# Nanobody mutations against an Algoriphagus helix-turn-helix protein

Target, a helix-turn-helix protein from Algoriphagus: MNHFILTESKRIEEIQTKLVQIESILLQTKTGLPNLLRTSEIKKILKIKDSTLATLRSNGTLPFVKIAGTIYYREEDIQNLIEKNYSGNDN

Starting nanobody binder, numbered sequentially along its chain: DVQLVESGGGVVQPGGSLRLSCVASGYPITGFVLGWYRQAPGKEREKVAHILPLGRIRYADSAKGRFTISRDESKNTVYLQMNSLRPEDTAAYYCRALRVADGRDYWGQGTLVTVSS

Computed backbone of the complex, before any changes:
Amino acid sequence: MNHFILTESKRIEEIQTKLVQIESILLQTKTGLPNLLRTSEIKKILKIKDSTLATLRSNGTLPFVKIAGTIYYREEDIQNLIEKNYSGNDN
Amino acid sequence: DVQLVESGGGVVQPGGSLRLSCVASGYPITGFVLGWYRQAPGKEREKVAHILPLGRIRYADSAKGRFTISRDESKNTVYLQMNSLRPEDTAAYYCRALRVADGRDYWGQGTLVTVSS
Repeated sequence: MNHFILTESKRIEEIQTKLVQIESILLQTKTGLPNLLRTSEIKKILKIKDSTLATLRSNGTLPFVKIAGTIYYREEDIQNLIEKNYSGNDN
Repeated sequence: DVQLVESGGGVVQPGGSLRLSCVASGYPITGFVLGWYRQAPGKEREKVAHILPLGRIRYADSAKGRFTISRDESKNTVYLQMNSLRPEDTAAYYCRALRVADGRDYWGQGTLVTVSS
């Protein structure tokens, strides 16, 4: 059982690697635009309050785009903000 | 509450490979900046790699090209694949999770990696 499972696991890993590569290509082809996140997505991922996001927008810390009344954020800007404010002991 | 448990350490010959795992409980790993740190005997703890909630990855110079950080959200686990291991990689390896929402900082108990012939 364990030897057989390990052998099949190796084949499955190869297939999974190819599937991840194909998925990445399809996502890049499908969007064509920078990755944009809505307020609800950011709150779900980061678990931060609406008031925190509003403050970050109003003080210029977090760039945003407003399209037809809806606020969007670039994924790269969110990652820059998080990395800049990363408070670990890594200097 | 949040707990981090590392595994996958051991004794390996130079040039060998190991994969470290860190299983988080109590909170989704996508809400953390996740990192691997190491401390060799007599030395200060140093960062090896980190991955941000949205997937950006950074490596220490000593790890670039040899180590790969990754995560699996479905298993709430972060990994460190270590290839081409050298004796100077011998250290206790620690998983770190910094929660973005409140800045709380969590560390695992460590897993020992020994690289010797």

All structures and binding effects here are computed predictions, not measurements.

## 1. L54→F, R56→G, R58→K

How do these mutations in the binder's CDR2 loop stack up against the current lead, the starting design? Far behind it in predicted binding.

In the lead, L54 nestles among target L37, I45, E75, I78 and Q79. R56 forms salt bridges with target E76 and E83, and R58 with E83. The variant has no reliable pose, so its contacts are unknown, but glycine cannot replace arginine's charge.

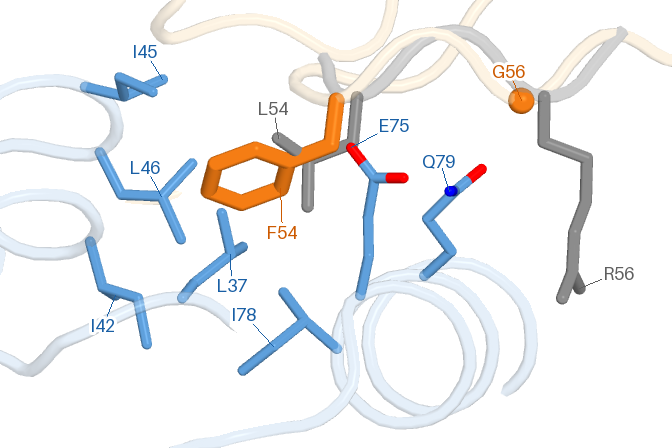
L54→F and R56→G near target L37, I45, I78 and Q79, with old side chains gray, new ones orange and target residues blue. Only one of the repeated predictions is pictured each time, with dashes for its possible hydrogen bonds; a bond that most other predictions lack is treated as absent in the text.

## 2. P53→S, L54→F

Would this pair compromise the binder's hold? Yes, severely, by prediction.

P53 normally rests against target L46 and I82, and the variant finds no convincing placement. Serine is polar and more flexible than proline, which may suit that greasy surface poorly, though its effect is not isolated.

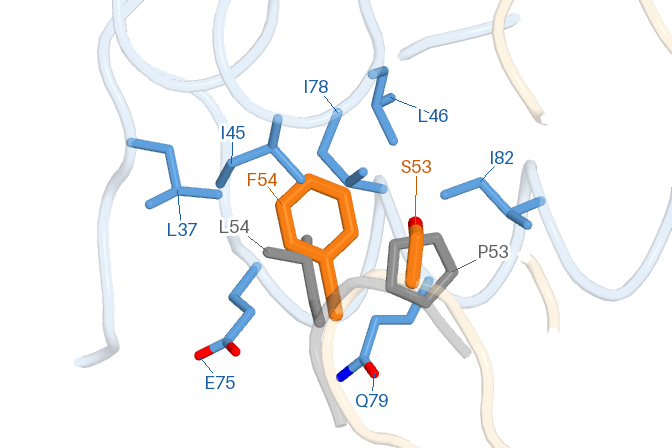
P53→S and L54→F overlaid on the earlier pose, near target I45, L46, I78 and I82.

## 3. R56→L, R58→K

Does the binder bind better with these mutations? No, it is predicted to bind far worse.

No dependable pose emerges. Leucine cannot reproduce R56's salt bridges or its hydrogen bond to target N80, and lysine keeps the charge at 58 with less reach. This acidic stretch of helix may need arginine.

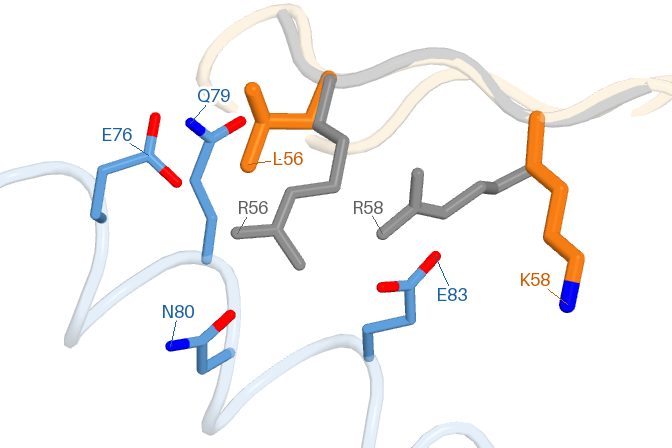
R56→L and R58→K overlaid on the earlier pose, near target E76, Q79, N80 and E83.

## 4. V33→D, G55→D

Do these aspartates strengthen the hold? No, predicted binding gets much weaker.

In the lead, V33 in CDR1 touches target Y86, and G55 makes a backbone hydrogen bond with target Q79. The variant's placement is uncertain. Negative charge beside an aromatic ring and an acidic helix is plausibly costly.

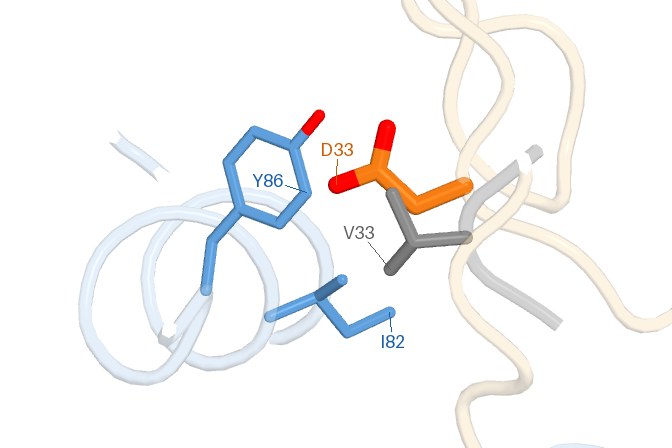
V33→D near target I82 and Y86.

## 5. T30→V, L98→W

Which binds more tightly, this variant or the current lead? The variant, by a large predicted margin.

In CDR3, L98 meets only target Y86, whereas the broader W98 also covers N85. In CDR1, T30 grazes target I45, while V30 leans on target K47. Binder G31 gains a backbone-to-backbone hydrogen bond with I45, although G55 loses its bond to Q79. Better surface coverage probably helps, and both mutations carry forward in the new lead.

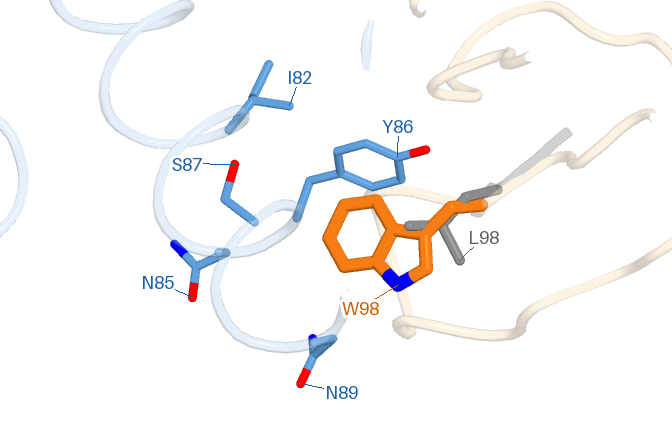
L98→W near target I82, N85 and Y86.

## 6. V33→M, H50→F

How does this pair compare with the current lead? It is predicted to fall far behind.

V33 and CDR2's H50 both touch target Y86, and H50 hydrogen-bonds to target E83. The variant cannot be placed with confidence. Phenylalanine cannot make that bond, and two larger side chains may crowd Y86.

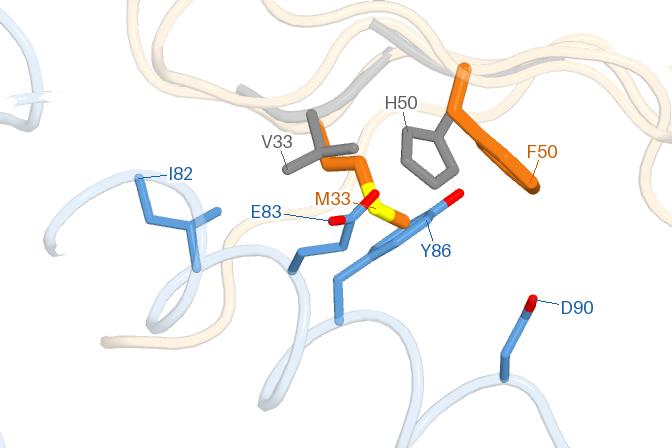
V33→M and H50→F overlaid on the earlier pose, near target E83 and Y86.

## 7. H50→W, L52→H

Would these mutations loosen the hold? Yes, the expected loss is large.

L52 in CDR2 lies across target Q79, I82 and E83, next to H50. With no trustworthy pose, one can only infer that tryptophan is too bulky or that histidine matches this helix face less well.

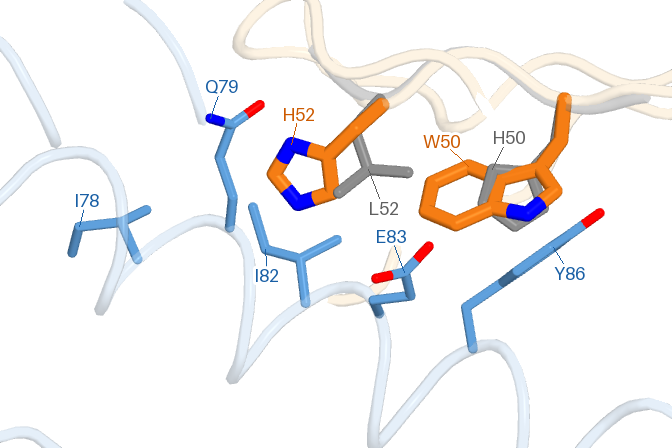
H50→W and L52→H overlaid on the earlier pose, near target Q79, I82, E83 and Y86.

## 8. R56→H, W98→L

Is binding better with this pair? No, it is modelled as far worse.

The variant has no clear binding position. Histidine is short and mostly neutral, an unlikely substitute for R56 between target E76 and E83. Leucine also gives up the ring covering target N85 and Y86, so either mutation could matter.

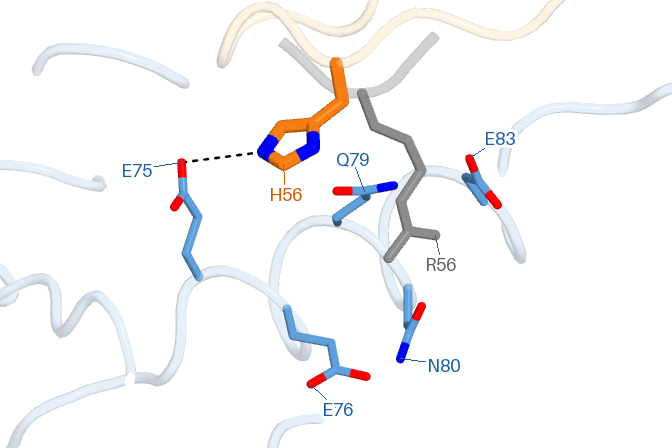
R56→H near target E76, Q79, N80 and E83.

## 9. V30→I, V33→Y, L52→A

Do these mutations tighten the grip? No, the computed grip is much weaker.

The pose is unresolved. Isoleucine adds little bulk beside target K47, but tyrosine may crowd target Y86, and alanine is probably too short to cover target I82 as L52 does.

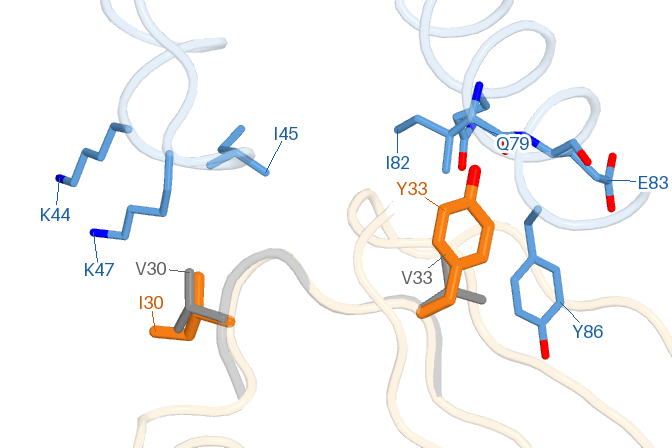
V30→I and V33→Y overlaid on the earlier pose, near target I45, K47, I82 and Y86.

## 10. V33→M, A101→Y

Between this variant and the current lead, which holds tighter? The lead, by far, in the prediction.

A101 in CDR3 only brushes target L46, K47 and I48. Tyrosine there yields no credible pose alongside M33. Every replacement of V33 so far accompanies a loss, hinting at limited room beside target Y86, though none is tested alone.

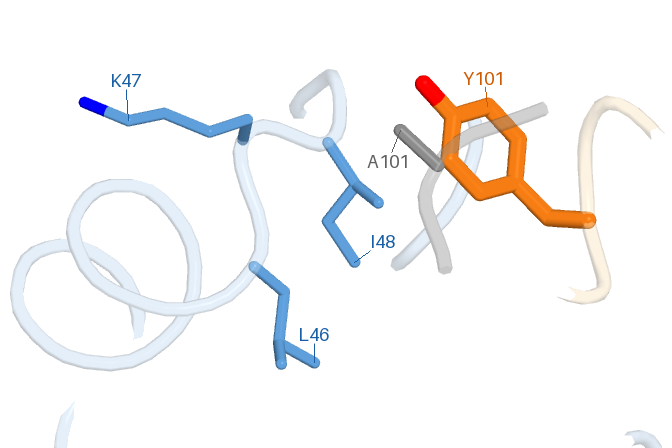
A101→Y overlaid on the earlier pose, near target L46, K47 and I48.

## 11. L52→Q, L54→V

Where does this variant stand against the current lead? Far behind in expected binding.

Its placement is unreliable. Glutamine brings a polar group to target I82, while valine may not reach far enough into the pocket lined by target L37, I45 and I78.

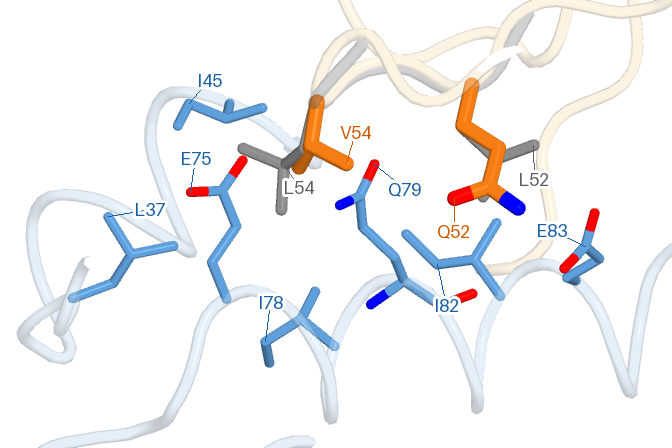
L52→Q and L54→V overlaid on the earlier pose, near target L37, I45, I78 and I82.

## 12. V30→T, H50→L

Would this pair undermine the hold? Unlikely; predicted binding stays about the same, and the lead is kept.

T30 retains contact with target K47 and adds I45. L50 stays against target Y86 but loses H50's contact and hydrogen bond with E83. Unless the effects cancel, that bond is dispensable, and W98 probably matters more than V30 to the gain in variant 5.

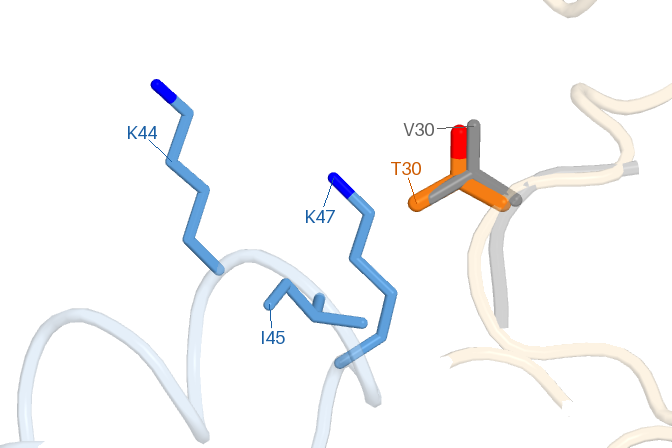
V30→T near target K44, I45 and K47.

## 13. V30→T, L52→V, L54→K

Does the binder do better with these three? No, its predicted binding is far worse.

No firm pose results. Since variant 12 tolerates T30, suspicion falls on CDR2: valine shortens the side chain over target I82, and lysine puts a charge into a largely hydrophobic pocket.

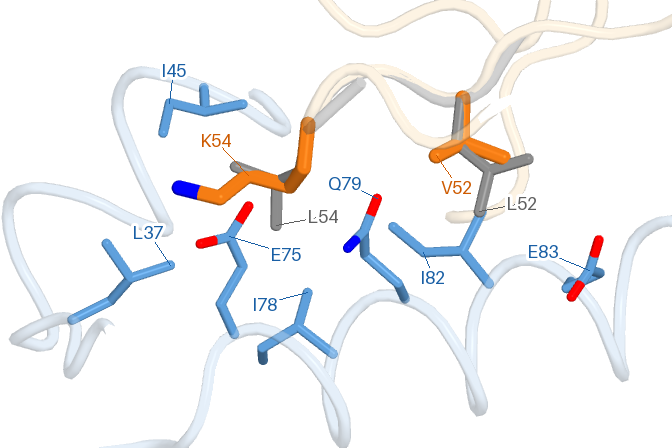
L52→V and L54→K overlaid on the earlier pose, near target L37, I45, I78 and I82.

## 14. P53→I, L54→G, R58→T

Do these mutations strengthen binding? No, they are predicted to weaken it greatly.

The model cannot settle on a placement. Glycine has nothing to fill L54's pocket, threonine cannot form R58's salt bridge with target E83, and losing proline may reshape the loop.

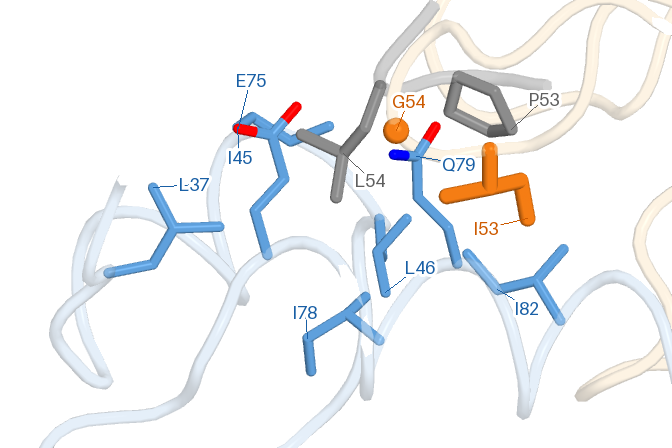
P53→I and L54→G overlaid on the earlier pose, near target L37, I45, L46 and I82.

## 15. G31→F, W98→I

Which binds tighter, the variant or the current lead? The lead, with a large computed advantage.

G31's backbone bond to target I45 disappears, and F31 finds no lasting contact. I98 keeps target Y86 but not N85. The pose shifts, and binder Y37, P53 and L54 lose their respective contacts with target Y86, L46 and L37. New contacts elsewhere apparently do not compensate.

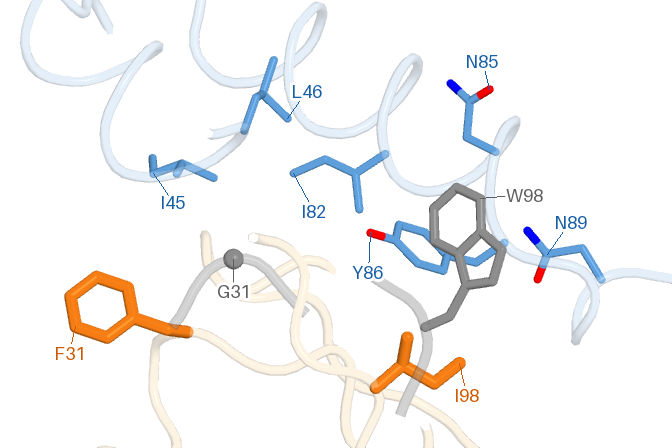
G31→F and W98→I near target I45, L46, N85 and Y86.

## 16. R96→Y, W98→Q, A101→D

How do these CDR3 mutations fare against the current lead? They trail far behind in predicted binding.

Y96 and Q98 both touch target Y86 and hydrogen-bond to S87, and D101 settles against target K47 and I48. However, R96's hydrogen bond to Y86, W98's contact with N85 and G31's bond to I45 all vanish. The new polar contacts seem a poor exchange.

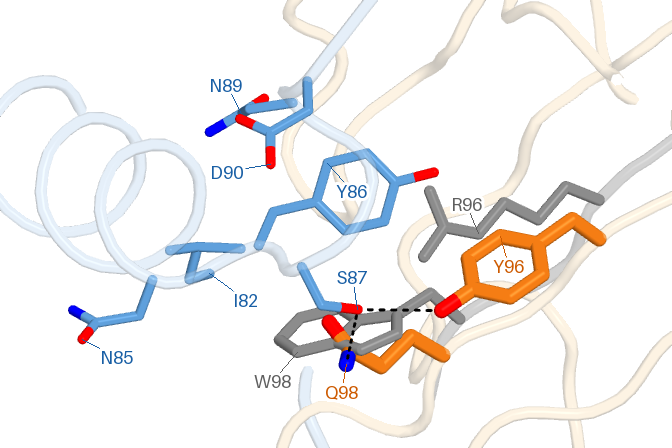
R96→Y and W98→Q near target N85, Y86 and S87.

## 17. L54→F, R96→E, D105→R

Would these mutations compromise the hold? Unlikely; it is predicted to tighten.

F54 keeps leucine's contacts and extends to target L46 and I82, plausibly filling the pocket better. Despite its reversed charge, E96 still touches and hydrogen-bonds to target Y86. In CDR3, R105 bonds to the backbone of target N89, where D105 has no stable partner, and G55 regains its bond to Q79.

All three carry forward in the new lead, with the credit unassigned. The losses in variants 1 and 2 may therefore stem from F54's companion mutations.

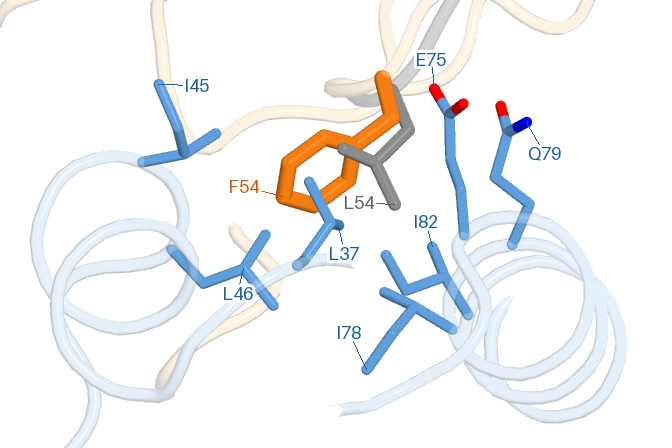
L54→F, with the old binder overlaid on the new pose, near target L37, I45, L46, I78 and I82.

## 18. V33→A, F54→Y

Does this pair improve binding? No, predicted binding is worse.

A33 still touches target Y86, but Y54 loses target I82. The hydrogen bonds from binder Y37 to Y86 and from G55 to Q79 also go. Tyrosine's hydroxyl may sit awkwardly in the pocket, or alanine may support Y86 less well.

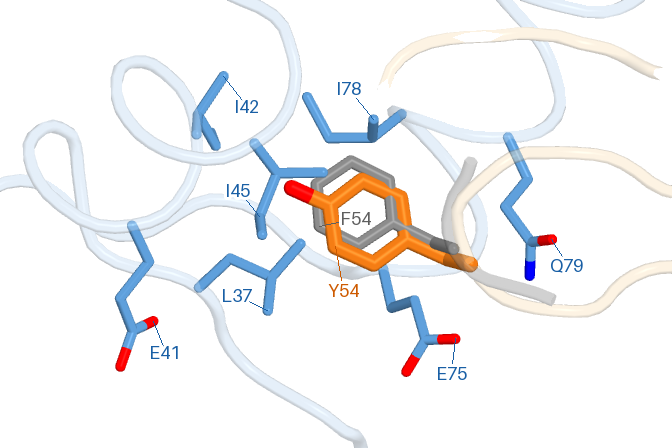
F54→Y near target L37, I45, E75 and I78.

## 19. L52→H, R58→H

Do these histidines strengthen the hold? No, it is predicted to weaken sharply.

H52 keeps leucine's contacts and adds a hydrogen bond to target E83, but H58 loses the salt bridge to E83 and has no steady partner. F54 also loses target I82, and G55 its bond to Q79. New hydrogen bonds around target S87 to N89 apparently cannot offset this.

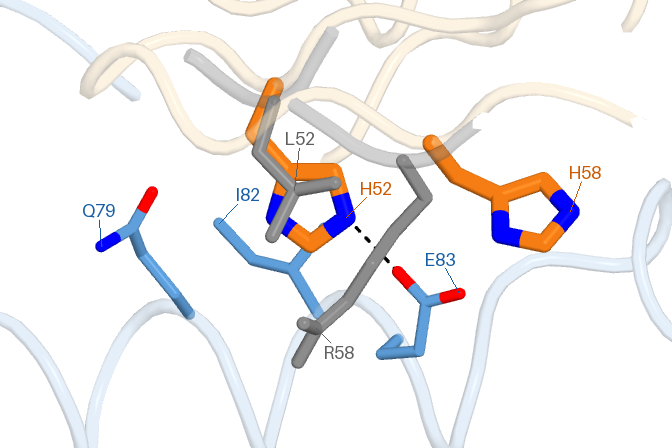
L52→H and R58→H near target Q79, I82 and E83.

## What this target wants from a binder

The best design is variant 17, carrying T30→V, L54→F, R96→E, L98→W and D105→R. It is predicted to bind far better than the start, with moderate confidence in its modelled interface.

Final sequence: DVQLVESGGGVVQPGGSLRLSCVASGYPIVGFVLGWYRQAPGKEREKVAHILPFGRIRYADSAKGRFTISRDESKNTVYLQMNSLRPEDTAAYYCEAWRVADGRRYWGQGTLVTVSS

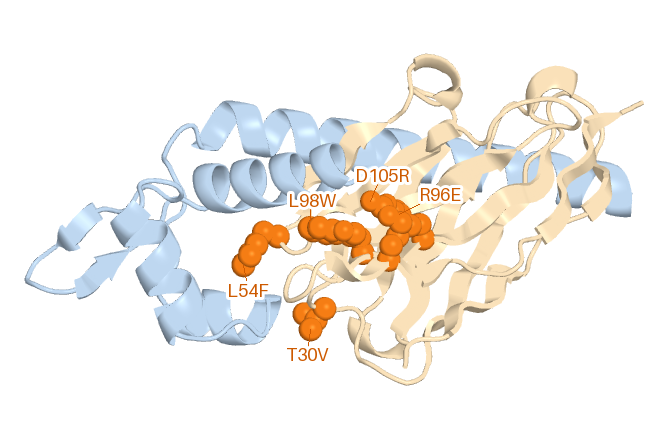
The final complex, with the target pale blue, the binder pale orange and side chains that differ from the start as orange spheres.

Because the mutations come in groups, the preferences at single positions are inferences. The predictions favor a hydrophobic CDR2 tip, with L52 and P53 over target I82 and phenylalanine or leucine at 54 in the pocket around target L37, I45 and I78. Beside it, they favor arginines at 56 and 58, facing the acidic patch of target E76 and E83.

Around target Y86, they favor a broad tryptophan at binder position 98, a compact valine at 33, and hydrogen bonds from framework Y37 and position 96. Binder positions 30 and 50 appear more forgiving, accepting threonine and leucine together.

The predictions argue against small or polar side chains at binder positions 52 to 54, replacing the CDR2 arginines, adding bulk at 31 or 33, and trading W98's coverage for extra hydrogen bonds.